User: What does this antibody Fv design start with, and how does it sit on its target?

The target, an anti-sigma factor antagonist from Spirochaetota: MDLVIEEKNGEGCDIVALSGRLNGASAPEFKQRIRQIVEGGKSRLILDMAGVSFIDSSGLSALISGLKATREAGGFLRLASLGSQVAAVIKLMMLDRVFDVYADVTAAMP

The starting design: VH: EVQLVESGGGLVQPGGSLRLSCAASGFTSDFSVWHWVRQAPGKGLEWVAVIRPVVDLIAYADSVKGRFTISADTSKNTAYLQMNSLRAEDTAVYYCARLETGIGGIKQYWGQGTLVTVSS VL: DIQMTQSPSSLSASVGDRVTITCRASQDIEKYLAWYQQKPGKAPKLLIYSANNLASGVPSRFSGSGSGTDFTLTISSLQPEDFATYYCQQYYSPPGTFGQGTKVEIK

Co-folded model of the target and the binder:
Amino acid sequence: MDLVIEEKNGEGCDIVALSGRLNGASAPEFKQRIRQIVEGGKSRLILDMAGVSFIDSSGLSALISGLKATREAGGFLRLASLGSQVAAVIKLMMLDRVFDVYADVTAAMP
Amino acid sequence: EVQLVESGGGLVQPGGSLRLSCAASGFTSDFSVWHWVRQAPGKGLEWVAVIRPVVDLIAYADSVKGRFTISADTSKNTAYLQMNSLRAEDTAVYYCARLETGIGGIKQYWGQGTLVTVSS
Amino acid sequence: DIQMTQSPSSLSASVGDRVTITCRASQDIEKYLAWYQQKPGKAPKLLIYSANNLASGVPSRFSGSGSGTDFTLTISSLQPEDFATYYCQQYYSPPGTFGQGTKVEIK
């Protein structure tokens, strides 16, 4: 199991904490969990990525899918606490102007 | 096996046009960032343009804005560079490049380049 | 555009030497700097990203450092296959500009 996904309620939003690797093996589970959360009426999400050590192209595609799903539902998907590998990949792939990125969960709160 | 192949270079007069192609194989077509980078004979590298098709991100170097157009056909896994109003200073080898992230970390793939010569 | 200035423009060194190449940005680019190696007749190869992270398959004798405006590529023990031209590139904002290059010659 490469990825642990934990959801908890915040004030006016929900925090989805990720731990492990977001890659081709774990991306389907991540996509499914975000879909379930949004279909359950929760569309204002903060991804706490402090525990994410690795992301690849499959993981980036999954993040984009989650961003689209939350925006279509009228909410947001905010990324918080990016590690160095994740931040580097997002910047190199020109996605730093696509995602809303915050230093930590507190800064990402609405 | 990951591979990029550029084509479409050649000799053209100033004011002319060329269309370069960059065909990719071995990548996932839905997630791509395509770069064009050129190198004039005996000179250094110059970034030309970038496209991120899924999010419609496009940017150009100031030296080519208004004359060059980057596009992509994700169904063919191919990027294009339409070059209009060519000038002598556009003479260069044109490379396409893509970034891949995977098991071994970050690796960037480049084609072997296609030569564009703009001369009277 | 963000200008990138490399120093030196060329150098000669012996196998086993420690080689240092510097790159200066015209404005703060945080750590969004890459280093490339290019051998004659070949396409460039990414060595370093985010100033100090090795790309896949790059030997550990290559290292990078710096942030802000001043950056350094170091080859700790020069090998014969390291004969090449080296470029820095900022990717802080488009256009992702390159330095003018540093040619490394092996004595």
């Amino acid at each position: 199991m490469d990825l642990v996904i934990e959801e908890k309620n915040g004030e006016g939003c929900d925090i989805v904490a990720l731990s492990g690797r977001l890659n081709g093996a774990s991306a389907p589970e991540f996509k499914q969990r975000i879909r379930q959360i949004v279909e359950g009426g929760k569309s204002r999400l903060i991804l706490d990525m402090a525990g994410v050590s690795f992301i690849d192209s499959s993981g980036l595609s999954a993040l984009i899918s989650g961003l689209k799903a939350t925006r279509e539902a009228g909410g947001f998907l905010r990324l918080a606490s990016l590690g160095s590998q994740v931040a580097a990949v997002i910047k190199l792939m020109m996605l730093d102007r696509v995602f809303d990125v915050y230093a930590d969960v507190t800064a990402a709160m609405p | 096996e990951v591979q990029l192949v550029e084509s479409g270079g050649g000799l053209v007069q100033p004011g002319g046009s060329l269309r370069l192609s960059c065909a990719a194989s071995g990548f996932t077509s839905d997630f791509s960032v395509w770069h064009w980078v050129r190198q004039a004979p005996g000179k250094g590298l110059e970034w030309v343009a970038v496209i991120r098709p899924v999010v419609d991100l496009i940017a150009y170097a100031d030296s080519v804005k208004g004359r060059f157009t980057i596009s992509a056909d994700t169904s063919k896994n191919t990027a294009y560079l339409q070059m209009n109003s060519l000038r002598a200073e556009d003479t260069a080898v044109y490379y396409c490049a893509r970034l891949e992230t995977g098991i071994g970390g970050i690796k960037q793939y480049w084609g072997q380049g296609t030569l564009v010569t703009v001369s009277s | 555009d963000i200008q990138m200035t490399q120093s030196p423009s060329s150098l000669s060194a012996s196998v086993g030497d420690r080689v240092t190449i510097t790159c200066r940005a015209s404005q703060d680019i945080e750590k969004y700097l890459a280093w490339y190696q290019q051998k004659p007749g070949k396409a460039p190869k990414l060595l370093i990203y985010s100033a100090n992270n090795l790309a896949s398959g790059v030997p550990s004798r290559f290292s990078g450092s710096g942030s802000g405006t001043d950056f350094t590529l170091t080859i700790s023990s020069l090998q014969p296959e390291d004969f090449a031209t080296y470029y820095c590139q900022q990717y802080y904002s488009p256009p992702g500009t390159f330095g003018q290059g540093t040619k490394v010659e092996i004595k």

Advisor: It sits against a mostly helical surface. HC and LC mark the binder's heavy and light chains, each numbered sequentially.

In CDR-H3, HC Leu99 and Ile106 together cover target Val89, Leu92 and Met93, while HC Thr101 hydrogen-bonds to target Ser57. CDR-H1 also meets target Met93, and CDR-H2 reaches target Met94 and Val98. LC tyrosines gather around target Lys91 and Leu92. Every structure, gain, loss and neutral effect here is a computational estimate, not a measurement.

User: What happens in the first round, with glycine in place of HC Leu99?

Advisor: It ranks far lower than the start. Leucine rests against target Leu92 and Met93, whereas the glycine variant cannot be placed reliably. Removing the side chain probably empties a hydrophobic contact and loosens the loop.

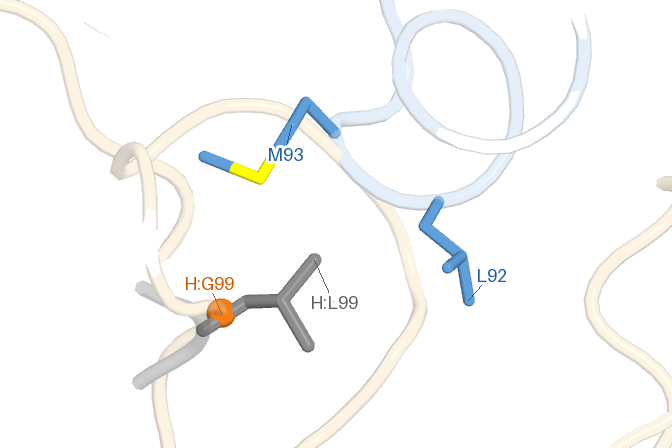
Glycine (orange) in place of HC Leu99 (gray), laid onto the earlier pose, with target Leu92 and Met93 (blue). In every panel, a dashed line is a polar contact in that particular model; only those that persist from model to model count as bonds in the text.

User: And methionine in place of HC Ile106?

Advisor: That swap is predicted to diminish binding. Isoleucine touches target Val89 and Leu92, and methionine yields no dependable pose. Both are hydrophobic, so the compact, branched shape may matter.

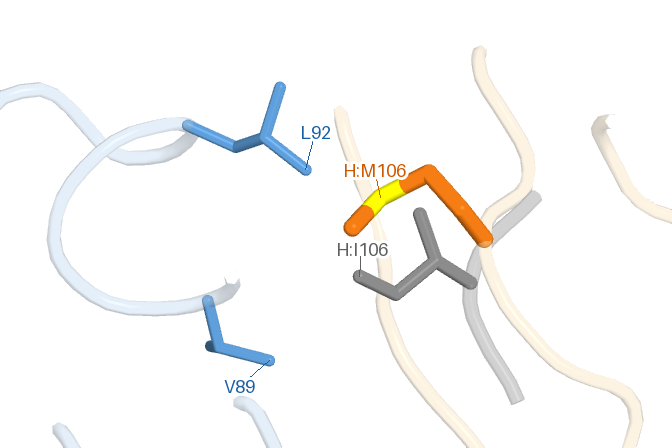
Methionine in place of HC Ile106, with target Val89 and Leu92.

User: What about glutamine in place of HC Thr101?

Advisor: It ranks higher and becomes the best design so far. Like threonine, glutamine contacts target Asp56 and Val89 and hydrogen-bonds to target Ser57, now through its own backbone. It also reaches target Phe54, so extra length may help. Elsewhere, HC Val54 gains contact with target Ile64, and HC Ile106 loses target Val89.

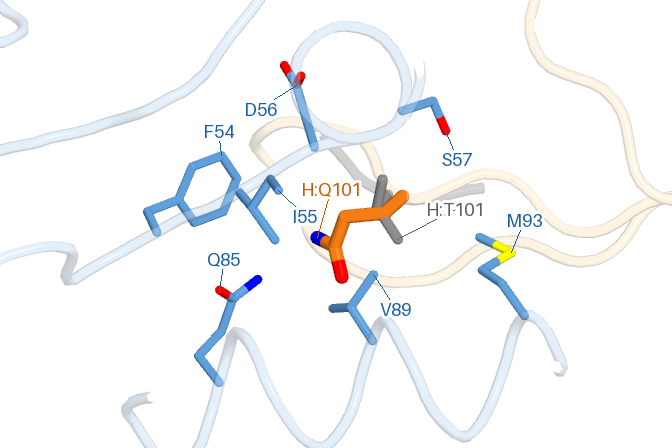
Glutamine in place of HC Thr101, with target residues including Phe54, Asp56, Ser57 and Val89.

User: How does alanine in place of HC Val54 fare?

Advisor: It is predicted to boost binding and is carried forward. Both versions of this CDR-H2 residue touch target Ile64 and make a backbone hydrogen bond to target Lys68. HC Gln101 gains a hydrogen bond to target Gln85, so perhaps the smaller side chain lets the binder settle better.

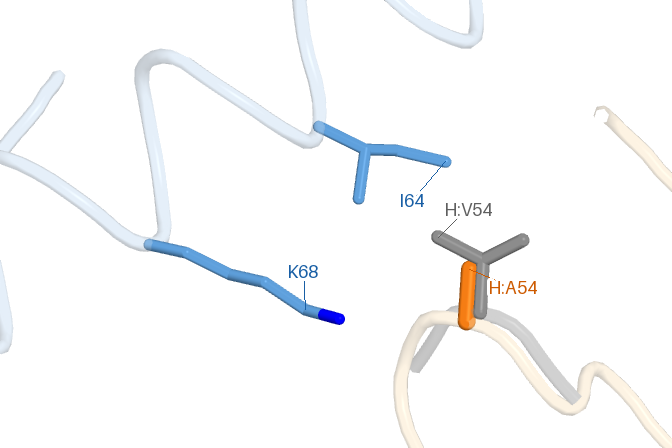
Alanine in place of HC Val54, beside target Ile64 and Lys68.

User: What of leucine in place of HC Gln101, together with phenylalanine in place of LC Tyr91?

Advisor: The pair ranks about level with the best design so far and is not kept. The pose shifts. Leucine gives up glutamine's hydrogen bonds to target Ser57 and Gln85 but reaches target Leu60 and Met93. Phenylalanine retains tyrosine's contacts with target Lys91 and Leu92 and adds target Ala88. New packing may offset lost polar bonds, though neither swap is isolated.

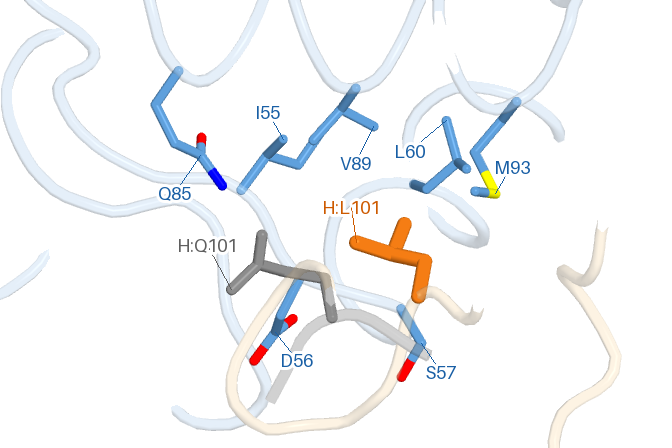
Leucine in place of HC Gln101, with target residues including Ser57, Leu60, Gln85 and Met93.

User: And lysine in place of LC Tyr91?

Advisor: This ranks far lower. The CDR-L3 tyrosine lies against target Lys91 and Leu92, while the lysine variant has no trustworthy pose. Losing the ring and bringing positive charge near a target lysine could both hurt.

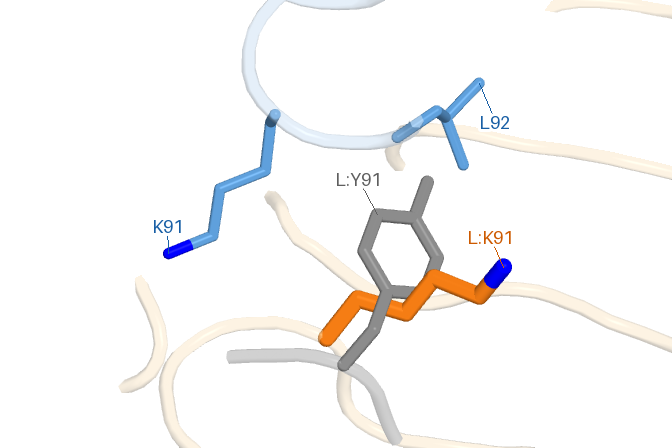
Lysine in place of LC Tyr91, with target Lys91 and Leu92.

User: What does isoleucine in place of HC Val55 do?

Advisor: It is predicted to diminish binding sharply. Valine, in CDR-H2, nestles against target Ile64 and Val98. With isoleucine the binder's placement is uncertain, and the spot may simply lack room for another carbon.

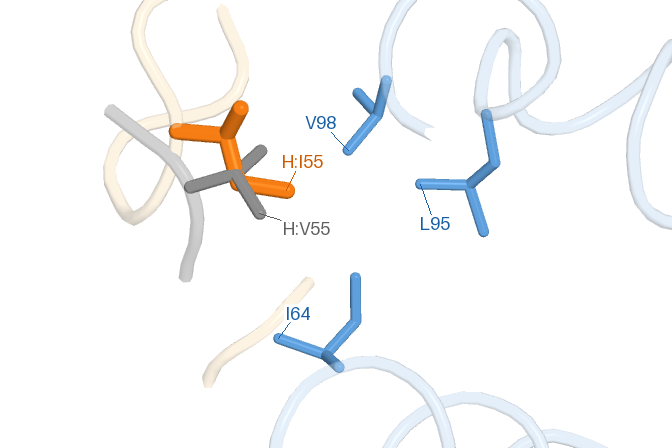
Isoleucine in place of HC Val55, with target Ile64, Leu95 and Val98.

User: How about valine in place of HC Gly102?

Advisor: The variant ranks much lower. This CDR-H3 glycine only grazes target Phe54, and valine gives no reliable pose. So faint a contact explains little; the loop may need glycine's backbone freedom.

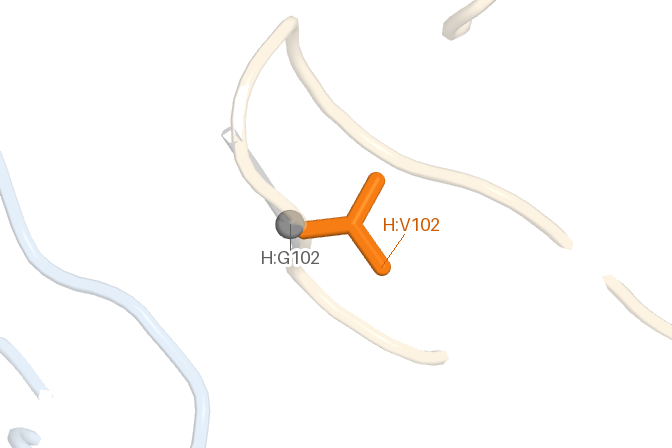
Valine in place of HC Gly102, with no target residue near enough to draw.

User: What comes of alanine in place of HC Leu99, plus arginine in place of LC Tyr92?

Advisor: Together they rank far lower. The original leucine contacts target Leu92 and Met93, and the tyrosine's backbone hydrogen-bonds to target Lys91. The variant has no convincing placement. Shortening HC Leu99 is a suspect, given the glycine round, but arginine may contribute.

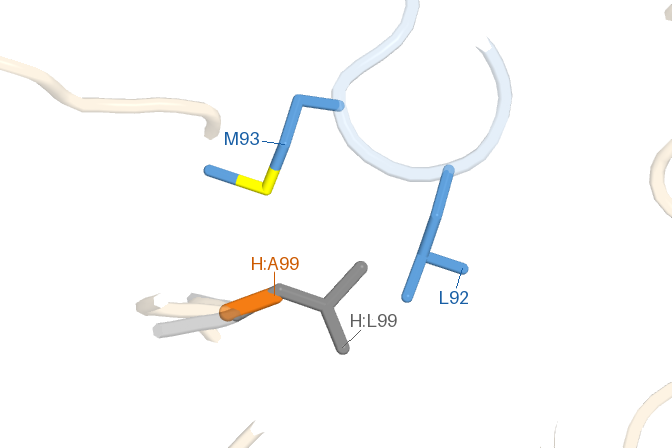
Alanine in place of HC Leu99, with target Leu92 and Met93.

User: And phenylalanine in place of HC Ala54?

Advisor: It ranks lower, so alanine stays. The contact with target Ile64 and the backbone bond to target Lys68 persist, and LC Pro94 gains contact with target Met94. These contacts don't explain the drop, but alanine outranking both valine and phenylalanine suggests a preference for small size.

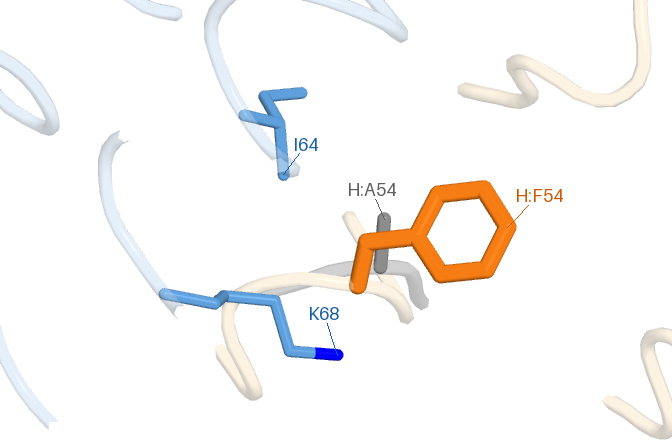
Phenylalanine in place of HC Ala54, beside target Ile64 and Lys68.

User: What about threonine in place of HC Ser29, with phenylalanine in place of LC Tyr32?

Advisor: The combination is predicted to diminish binding. Before and after, the CDR-H1 residue merely brushes target Ser57 and Ser58, and the CDR-L1 ring leans on target Lys91. Nothing in those contacts reveals the cause or which swap is responsible.

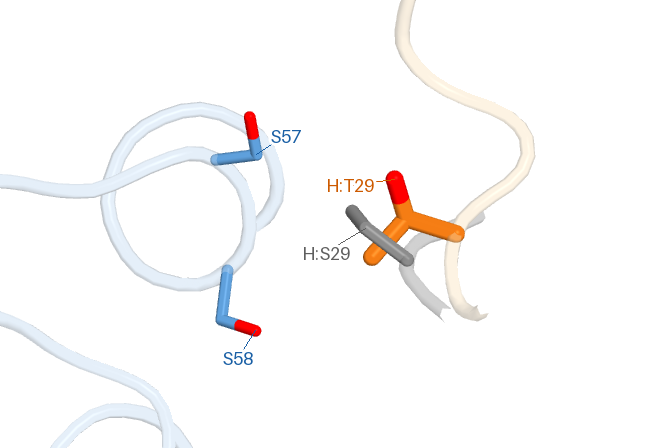
Threonine in place of HC Ser29, with target Ser57 and Ser58.

User: How does aspartate in place of HC Phe31 do?

Advisor: It ranks higher, giving a new best design so far. The CDR-H1 phenylalanine contacts target Ser57, Leu60, Ile64, Met93 and Leu95, yet aspartate only skims target Ser61 and Ile64.

Meanwhile, HC Arg52 moves its hydrogen bond from the backbone of target Met94 to that of Met93, HC Leu57 gains contact with target Met94, and HC Asp30 loses its bond to target Ser61. Removing the ring may let CDR-H2 seat better, though the contacts offer no clear explanation.

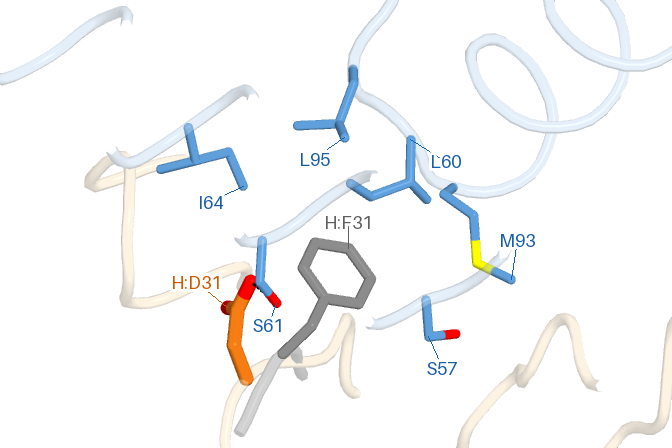
Aspartate in place of HC Phe31, with target Ser57, Leu60, Ser61, Ile64, Met93 and Leu95.

User: And leucine in place of HC Asp31?

Advisor: That ranks far lower. Leucine presses against target Ser57 and Leu60, which aspartate leaves free, and HC Gln101 loses its bond to target Gln85. Since phenylalanine also trails aspartate, hydrophobic bulk here may disturb the fit elsewhere.

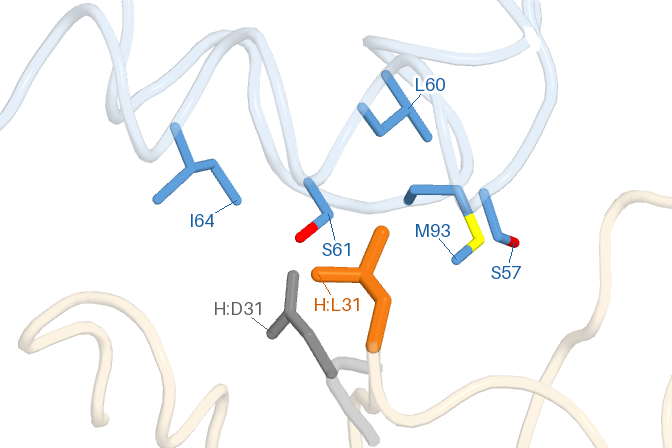
Leucine in place of HC Asp31, with target Ser57, Leu60, Ser61, Ile64 and Met93.

User: What happens with histidine in place of LC Tyr32?

Advisor: Predicted binding is about unchanged, and tyrosine stays. Either ring rests on target Lys91, which suggests that histidine can do the same job.

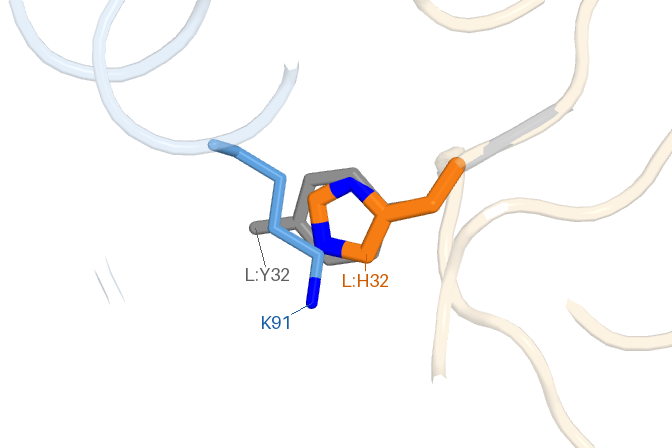
Histidine in place of LC Tyr32, beside target Lys91.

User: What about alanine in place of HC Val33 and asparagine in place of HC Arg52?

Advisor: This round is predicted to boost binding, and both swaps are kept. Valine, in CDR-H1, touches target Met93 and Met94, while alanine makes no lasting contact. Arginine, in CDR-H2, bonds to the backbone of target Met93 and lies against target Leu95, which asparagine hardly reaches.

However, HC Ser29 now settles against target Ser57, and HC Asp31 against target Ser61. Less bulk may let that stretch of CDR-H1 approach, but neither swap can take the credit alone.

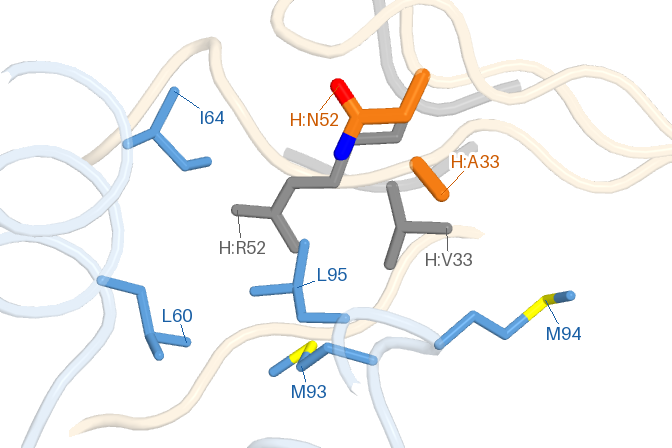
Asparagine in place of HC Arg52 and alanine in place of HC Val33, with target residues including Met93, Met94 and Leu95.

User: How does histidine in place of LC Tyr91 compare?

Advisor: It ranks lower than the best design so far. Histidine keeps the contact with target Leu92 but loses target Lys91. New contacts elsewhere, including LC Tyr49 with target Ala88 and LC Tyr92 with target Lys91, apparently don't compensate. A larger aromatic ring may span this spot better.

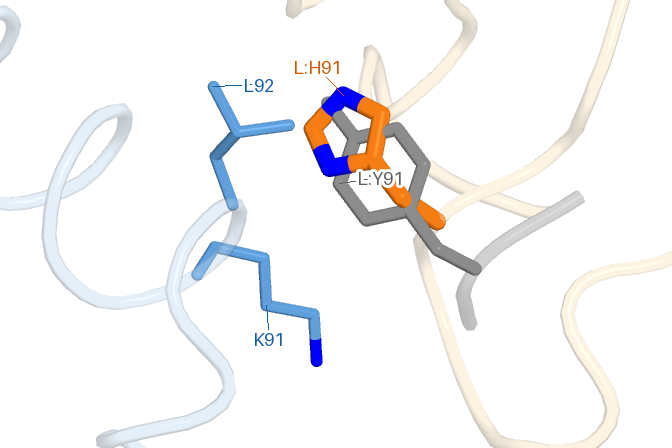
Histidine in place of LC Tyr91, with target Lys91 and Leu92.

User: And alanine in place of HC Leu57?

Advisor: The swap is predicted to diminish binding greatly. This CDR-H2 leucine contacts target Met94 and Arg97, whereas alanine scarcely reaches the methionine. HC Ser32 and Ala33 gain contact with target Met93, but HC Ser29 and Asp31 lose contacts at target Ser57 and Ser61. A long side chain here may brace the wider interface.

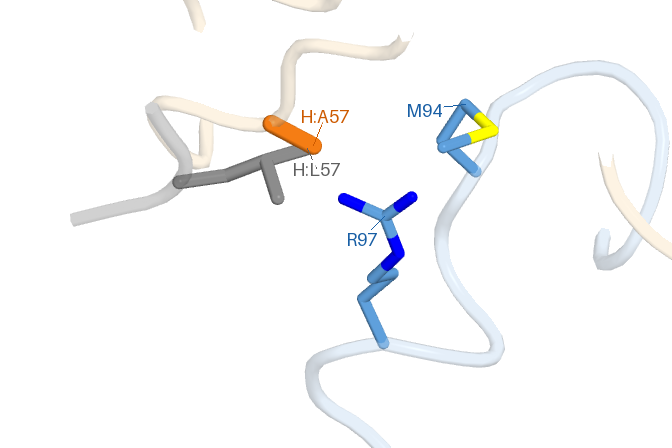
Alanine in place of HC Leu57, with target Met94 and Arg97.

User: What about methionine in place of HC Leu57?

Advisor: It ranks about the same, and leucine is retained. Methionine also lies against target Met94 and Arg97, consistent with a need for hydrophobic reach more than one exact shape.

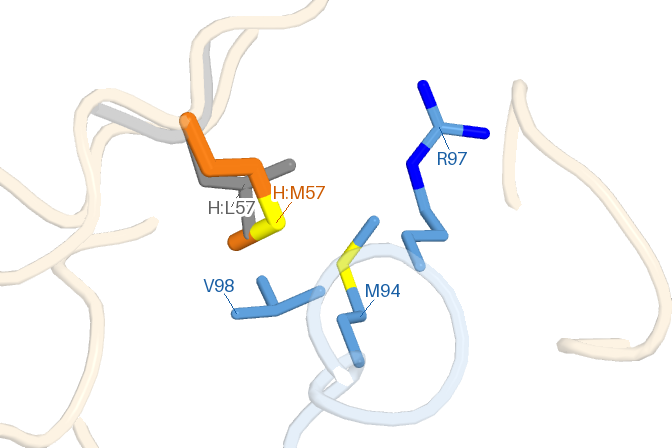
Methionine in place of HC Leu57, with target Met94, Arg97 and Val98.

User: Which design is best overall?

Advisor: The one carrying HC Asp31, Ala33, Asn52, Ala54 and Gln101, with the LC unchanged. It ranks far higher than the start, and its interface is predicted with confidence.

Its sequence: VH: EVQLVESGGGLVQPGGSLRLSCAASGFTSDDSAWHWVRQAPGKGLEWVAVINPAVDLIAYADSVKGRFTISADTSKNTAYLQMNSLRAEDTAVYYCARLEQGIGGIKQYWGQGTLVTVSS VL: DIQMTQSPSSLSASVGDRVTITCRASQDIEKYLAWYQQKPGKAPKLLIYSANNLASGVPSRFSGSGSGTDFTLTISSLQPEDFATYYCQQYYSPPGTFGQGTKVEIK

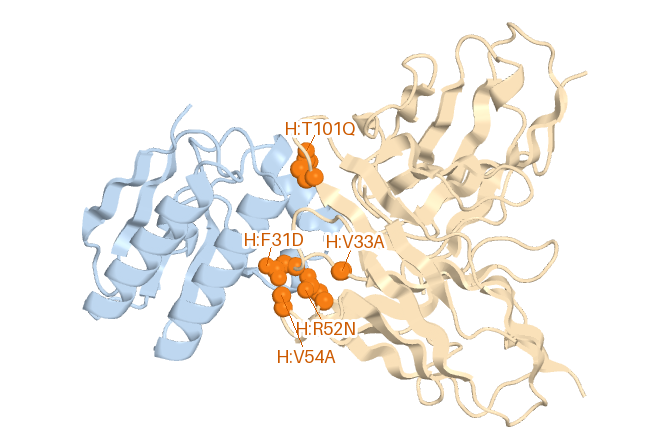
The whole final complex, with the target pale blue, the binder pale orange and side chains that differ from the start as orange spheres.

User: So what does this target want from a binder?

Advisor: The predictions favor well-fitted hydrophobic side chains: HC Leu99 on target Leu92 and Met93, HC Ile106 on target Leu92, HC Val55 on target Ile64 and Val98, and leucine or methionine at HC 57 on target Met94 and Arg97. Around target Lys91 they favor rings, with tyrosine at LC 91 and tyrosine or histidine at LC 32.

On the polar side, they favor HC Gln101, bonded to target Ser57 and Gln85, and HC Asp31, which joins HC Ser29 in bonding to target Ser61. Small residues suit HC 54 and 102, and smaller ones suit HC 33 and 52 as a pair.

They weigh against trimming HC Leu57 or Leu99, enlarging HC Ala54, Val55 or Gly102, and placing hydrophobic bulk at HC 31, methionine at HC 106, or lysine or histidine at LC 91. More contact at one position does not reliably mean better predicted binding.